Researcher: A methionine in a helix near the start of the target's chain stands out at this site. The target is a putative 4-hydroxy-4-methyl-2-oxoglutarate aldolase from Pseudomonadota, and the binder is a nanobody.

Target: MDKRMMNKTLTNIRRRLLALDTAAVSDALDSIYIAGGIPGIKPQVAGRKIAGPAFTVQYEAYEPEKNTFMNAGTYIDEVPEGAIIVVDNQGREDCTSWGNILTTKALQKKIAGTVIHGSARDIADIRNMNYPLFAANIFMVSGKNRARVRAVQCGLEISGVKIEPGDWIMGDDNGVVAIPRDRLMEVVLLAENVEKTEHQILGSINEGTRLEDARRTLGYAAPWGLKG

Starting nanobody: EVQLVESGGGLVQPGGSLRLSCAASGYISSILAMGWYRQAPGKGREFVAAIIPLGELDYADSVKGRFTISRDNSKNTVYLQMNSLRAEDTAVYYCAAERFTGGLIAYWGQGTQVTVSS

Modelled complex:
């Protein structure tokens, strides 16, 4: 089956998110009582903005007496183009779960970016490759013999934020926000309305309207009044 | 669910024109994209044209310049104006619509026959 129409629709969704920022998306999520901003994860390559479906990866501490059958990083062969890898290594600062080899592979596969709840290494190389990495920490110690992949495409909880496989991830210089896949189009529309209202408020202020008055007038067309 | 009903197919001479219509009903408020695919005898379905969100238009190279897709949102109907028809355009034409509900889901009509006979 030719999938050209589906691919174009997904590209449209990504483009609409990339025209927004994480602040507008966070405000949209607030209006439907979803906490999507992920504390503690910072952009490591300035000026990069990402949007795409999550490919989740759960790490666990290495246990020498347990059988292990997953190599670190081999999951990347299964990650589709345009996805965002989300790694949960429980925020560990004592070892890393990402480096320049995985970055090189991600660029070859056109993976949209990587989000690490934990540490990454090789940061100079990654910046030179301009790969959009978001991580809690940067360190140099390998994850080999310290952490291993437990599961992929599983539910994660990072800093109190639940992330399911296929949830959409958005990131910019503010950080990372997760959008439940079942609410994605609702959130996109709400966030577009948030941005429209902000532009209208800024327009009024630039014409000399008092901030209090601009917000009162334009608040009745509030971003929360989205038509589906 | 979304139901799609095509109409406007028929027999036409080479160089002639037809206008296909596809009316959508059911859960239509969440439709993001609508378009047309076609299937010639013994072939797989191939893309023809689509309207993507924000009014973006996409056409297969084989129909570009000859076919025009348009939409009447008040009637929830998509049209395919087919001009300068060729024998190679002979196929069953299927309307497609895409909804986003936790993932992107495609819906199909039953198809309408277009026959271009020389």
């Amino acid at each position: 089956m030719d999938k050209r129409m589906m691919n174009k629709t997904l590209t449209n969704i990504r483009r609409r998110l990339l025209a927004l920022d994480t602040a507008a998306v966070s405000d949209a999520l607030d209006s439907i009582y979803i906490a999507g901003g992920i504390p503690g994860i910072k952009p490591q390559v300035a000026g990069r903005k990402i949007a795409g479906p999550a490919f989740t990866v759960q790490y666990e501490a290495y246990e020498p007496e347990k059988n292990t059958f997953m190599n670190a990083g081999t999951y990347i062969d299964e990650v589709p183009e345009g996805a965002i890898i989300v790694v949960d290594n429980q925020g560990r600062e004592d070892c890393t779960s990402w480096g320049n080899i995985l970055t090189t592979k991600a660029l070859q596969k056109k993976i949209a970016g990587t989000v690490i709840h934990g540490s990454a290494r090789d940061i100079a190389d990654i910046r030179n490759m301009n790969y959009p990495l978001f991580a809690a920490n940067i360190f140099m110690v390998s994850g080999k013999n310290r952490a291993r992949v437990r599961a992929v495409q599983c539910g994660l909880e990072i800093s109190g934020v639940k992330i399911e496989p296929g949830d959409w991830i958005m990131g910019d210089d503010n950080g990372v926000v997760a959008i439940p896949r079942d609410r994605l189009m609702e959130v996109v529309l709400l966030a577009e309305n948030v941005e429209k209202t902000e532009h209208q408020i800024l327009g009024s202020i630039n014409e000399g309207t008092r901030l209090e008055d601009a917000r009162r007038t334009l608040g009745y067309a509030a971003p929360w009044g989205l038509k589906g | 669910e979304v139901q799609l009903v095509e109409s406007g197919g028929g027999l036409v001479q080479p160089g002639g024109s037809l206008r296909l219509s596809c009316a959508a009903s059911g859960y239509i408020s969440s439709i993001l994209a609508m378009g047309w695919y076609r299937q010639a005898p013994g072939k797989g379905r191939e893309f023809v044209a689509a309207i993507i969100p924000l009014g973006e238009l996409d056409y297969a190279d084989s129909v570009k310049g000859r076919f025009t897709i348009s939409r009447d949102n008040s009637k929830n109907t998509v049209y395919l104006q087919m001009n300068s028809l060729r024998a190679e355009d002979t196929a069953v034409y299927y309307c497609a619509a895409e909804r986003f509900t936790g993932g992107l889901i495609a819906y199909w009509g039953q198809g309408t026959q277009v026959t271009v006979s020389s």

Modeller: That is the target's Met5, which meets the binder's Tyr37, Ala50, Ala96 and Glu98. Numbering runs sequentially along each chain, without an antibody scheme. All structures and binding outcomes here are computed, and none has been measured.

Researcher: What does I52L do in CDR2?

Modeller: Predicted binding is essentially unchanged, so the starting design stays. Leucine lies against the target's Lys8 just as isoleucine does. The binder's Asp58 gains a salt bridge to Lys8, while its Pro53 loses a backbone hydrogen bond to the target's Asn12.

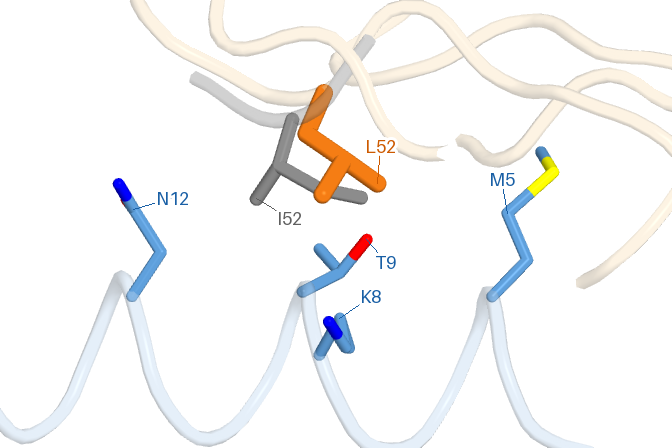
I52L, with the old side chain in gray, the new one in orange, and the target's Met5, Lys8, Thr9 and Asn12 in blue. Here and below, any dashes link polar atoms that lie close in one sampled model; only those that persist from model to model count as bonds in the text.

Researcher: And A33P, in CDR1?

Modeller: The modelled interface deteriorates sharply, and the substitution is dropped. Alanine only grazes the target's Met5 and Thr9, yet with proline no reliable pose emerges. Proline restricts the backbone and removes its amide hydrogen, which may disturb the loop.

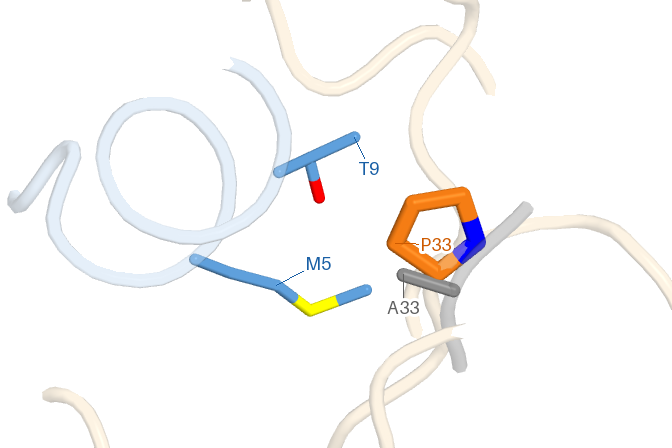
A33P laid onto the earlier design's pose, with the target's Met5 and Thr9.

Researcher: What about T101E, in CDR3?

Modeller: Predicted binding is stronger, and this becomes the best design so far. Threonine makes no consistent contact with the target, and glutamate merely brushes its Asp182, another acidic residue. These contacts do not explain the gain.

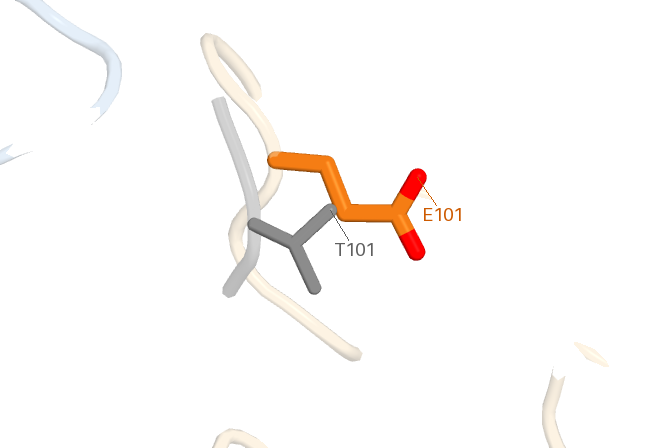
T101E, with no target residue close enough to be drawn.

Researcher: How does P53A fare in CDR2?

Modeller: The modelled interface deteriorates, so proline stays. It rests on the target's Thr9 and Asn12, with a backbone hydrogen bond to Asn12, whereas alanine hardly reaches Asn12 and Arg16. The binder's Ile52 and Glu56 pick up contacts, but its Phe100 loses the target's Ile13. The proline ring probably supplies both packing and loop shape.

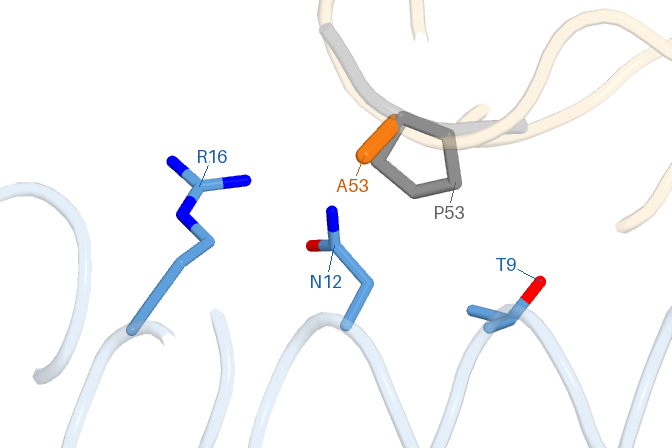
P53A, with the target's Thr9, Asn12 and Arg16.

Researcher: What happens with L104F, in CDR3?

Modeller: Predicted binding is much weaker than for the best design so far. Leucine nestles against the target's Met6, Thr9 and Leu10, while the phenylalanine design cannot be placed with confidence. A broad, rigid ring may not fit that stretch of helix, and leucine is kept.

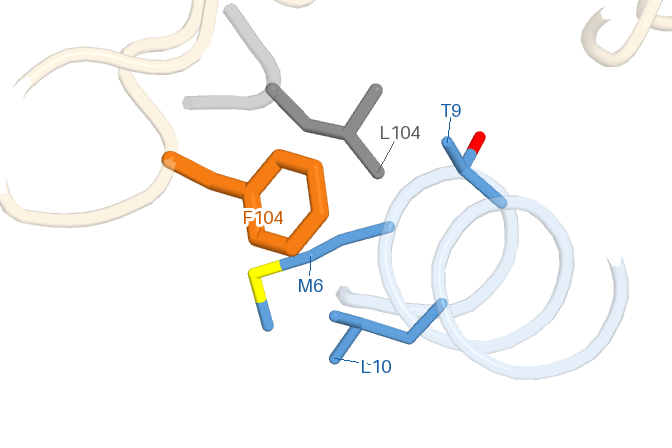
L104F, with the target's Met6, Thr9 and Leu10.

Researcher: And A50L, in CDR2?

Modeller: The modelled interface deteriorates severely, so alanine remains. Its methyl group sits directly against the target's Met5, and leucine leaves the binding position uncertain. The methionine probably needs the space that a small side chain leaves open.

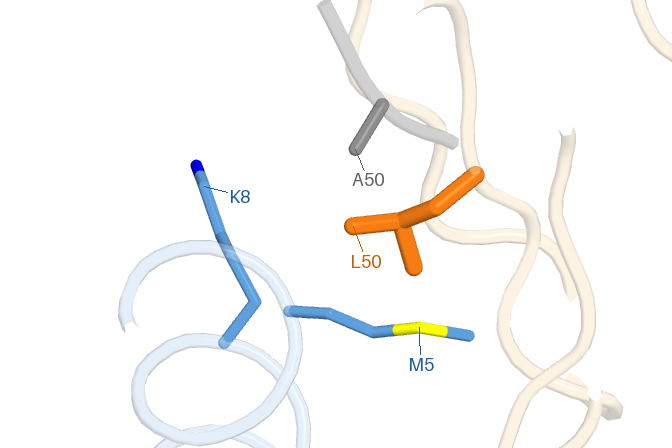
A50L, with the target's Met5 and Lys8.

Researcher: What does L32F do in CDR1?

Modeller: It makes predicted binding far weaker and is set aside. Leucine spans the target's Thr9 and Met185, which belong to separate helices. Phenylalanine yields no dependable pose, perhaps because it is too bulky for that junction.

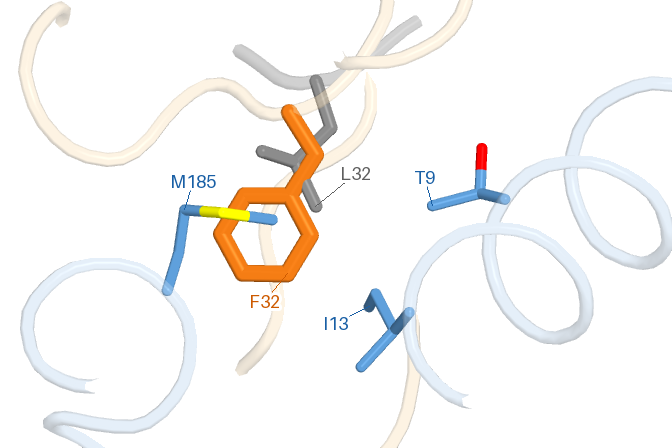
L32F, with the target's Thr9, Ile13 and Met185.

Researcher: How about E98Y, in CDR3?

Modeller: The modelled interface deteriorates greatly, and glutamate is retained. It lies along the target's Met5 and Met6 and forms hydrogen bonds to the Met6 backbone and to Thr9. Tyrosine still touches both methionines but makes neither bond, suggesting that packing alone is not enough here.

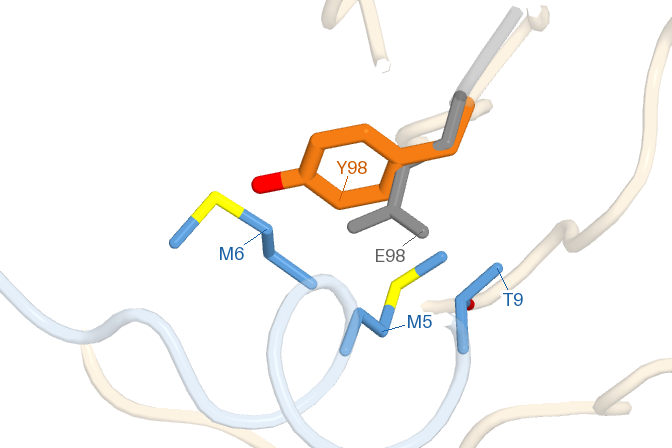
E98Y, with the target's Met5, Met6 and Thr9.

Researcher: What comes of L104Y, in CDR3?

Modeller: Predicted binding is much weaker, so leucine stays. Its fit against the target's Met6, Thr9 and Leu10 gives way to an unresolved pose, as with phenylalanine. The shared result points to the ring's size or shape more than to tyrosine's hydroxyl.

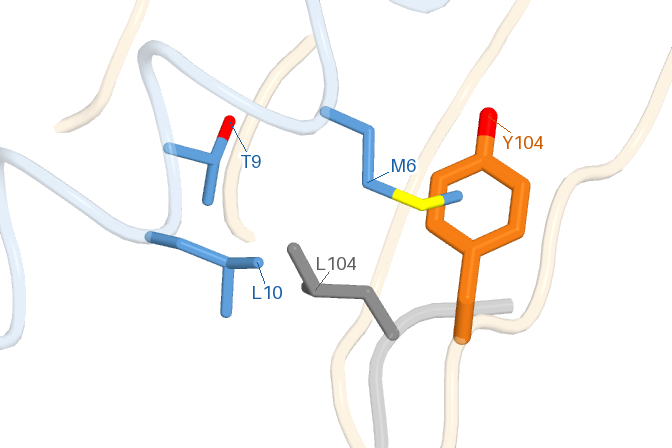
L104Y laid onto the earlier design's pose, with the target's Met6, Thr9 and Leu10.

Researcher: And M34L, in CDR1?

Modeller: The modelled interface holds about steady, and the substitution is not carried forward. Both methionine and leucine only skim the target's Met5. The binder's Leu54 loses its contact with the target's Arg16, at no apparent cost.

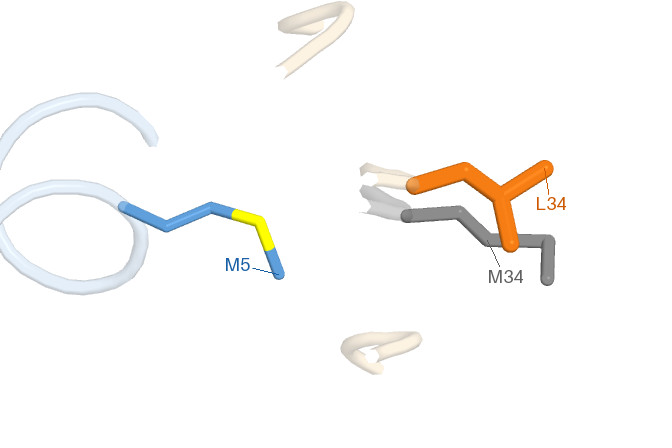
M34L, with the target's Met5.

Researcher: What does L54F do in CDR2?

Modeller: The modelled interface improves greatly, and this design, which keeps T101E, is now the best so far. Leucine rests only on the target's Arg16. Phenylalanine also reaches Asn12 and Ile13 on that helix, and Met185, Val188 and Leu189 on another. The ring likely helps by covering a largely hydrophobic patch between them.

Other contacts shift too. The binder's Tyr27 and Ser30 engage the target's Asp182, and its Leu32 gains the target's Ile13. The binder's Pro53 gives up its hydrogen bond to Asn12, and its Phe100 leaves Ile13 and Met185.

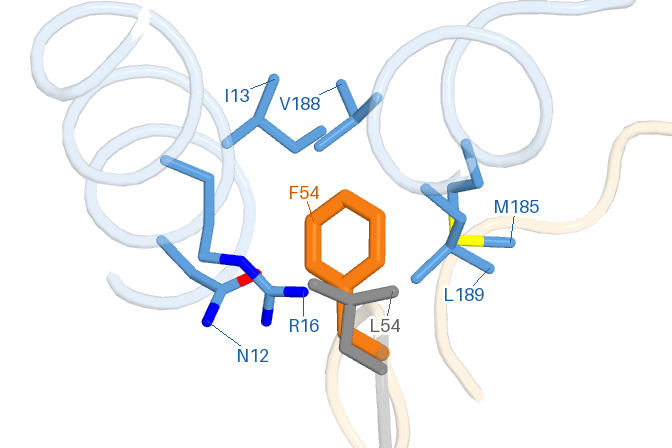
L54F, with the old binder laid onto the new pose and the target's Asn12, Ile13, Arg16, Met185, Val188 and Leu189.

Researcher: How does E98G fare in CDR3?

Modeller: Against the best design so far, predicted binding is weaker, so glutamate stays. Glycine scarcely meets the target's Met5 and loses the Met6 packing and the hydrogen bonds to Met6 and Thr9. The binder's Leu32 and Phe54 also shed contacts, and its Arg99 loses a salt bridge to the target's Asp182. Tyrosine and glycine both lack glutamate's hydrogen bonds, which suggests that those bonds matter.

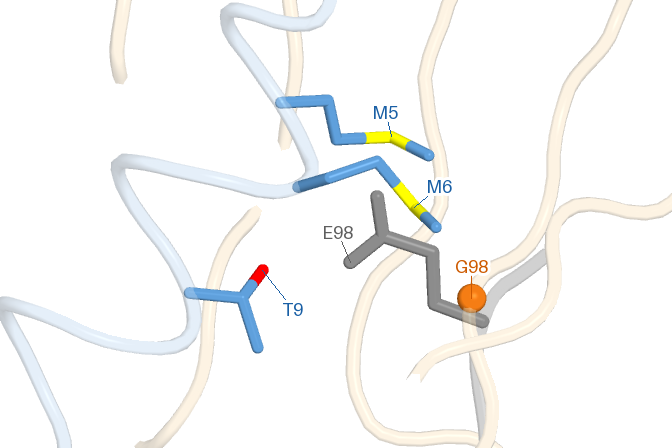
E98G, with the target's Met5, Met6 and Thr9.

Researcher: What about D58I, in CDR2?

Modeller: The modelled interface deteriorates, and aspartate is kept. It forms salt bridges with the target's Arg4 and Lys8, while isoleucine only leans on Lys8. The binder's Tyr59 loses its backbone hydrogen bond to Arg4, and the links from its Leu32 to Ile13 and its Arg99 to Asp182 also go. This basic patch appears to favor a negative charge.

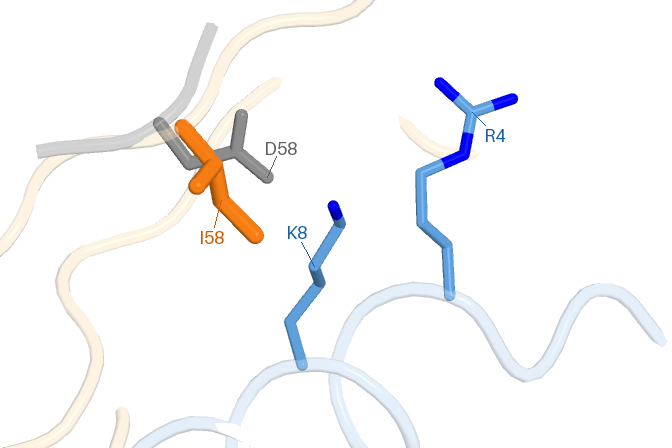
D58I, with the target's Arg4 and Lys8.

Researcher: And I28T, in CDR1?

Modeller: Predicted binding is about the same, so isoleucine remains. Neither side chain keeps in contact with the target, which may be why the change in polarity matters little.

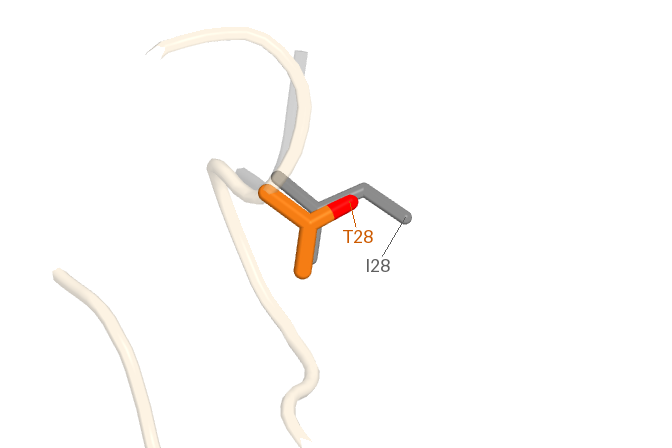
I28T, with no target residue close enough to be drawn.

Researcher: Which design comes out best overall?

Modeller: The one carrying T101E and L54F. Its modelled interface is confident, and its predicted binding is much stronger than the starting design's.

Final nanobody: EVQLVESGGGLVQPGGSLRLSCAASGYISSILAMGWYRQAPGKGREFVAAIIPFGELDYADSVKGRFTISRDNSKNTVYLQMNSLRAEDTAVYYCAAERFEGGLIAYWGQGTQVTVSS

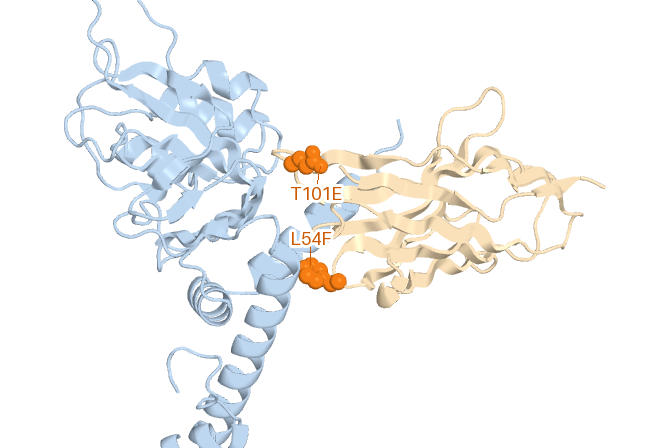
The whole final complex, with the target in pale blue, the binder in pale orange, and the side chains that differ from the start as orange spheres.

Researcher: What does this target want from a binder?

Modeller: The predictions favor an aromatic ring at binder position 54, covering the patch around the target's Ile13, Met185, Val188 and Leu189. Closer to the start of the target's chain, they favor more compact side chains on the binder: alanine at 50 against Met5, and proline at 53 and leucines at 32 and 104 around Thr9.

They also favor acidic binder residues, with Glu98 hydrogen bonding to the target's Met6 backbone and Thr9, and Asp58 pairing with its Arg4 and Lys8. Glutamate at 101 helps for reasons the contacts leave unclear, while binder positions 28, 34 and 52 tolerate the substitutions tried. The changes to avoid are aromatic rings at 32 or 104, added bulk at 50, proline at 33, trimming Pro53 to alanine, and removing the carboxylate at 58 or 98.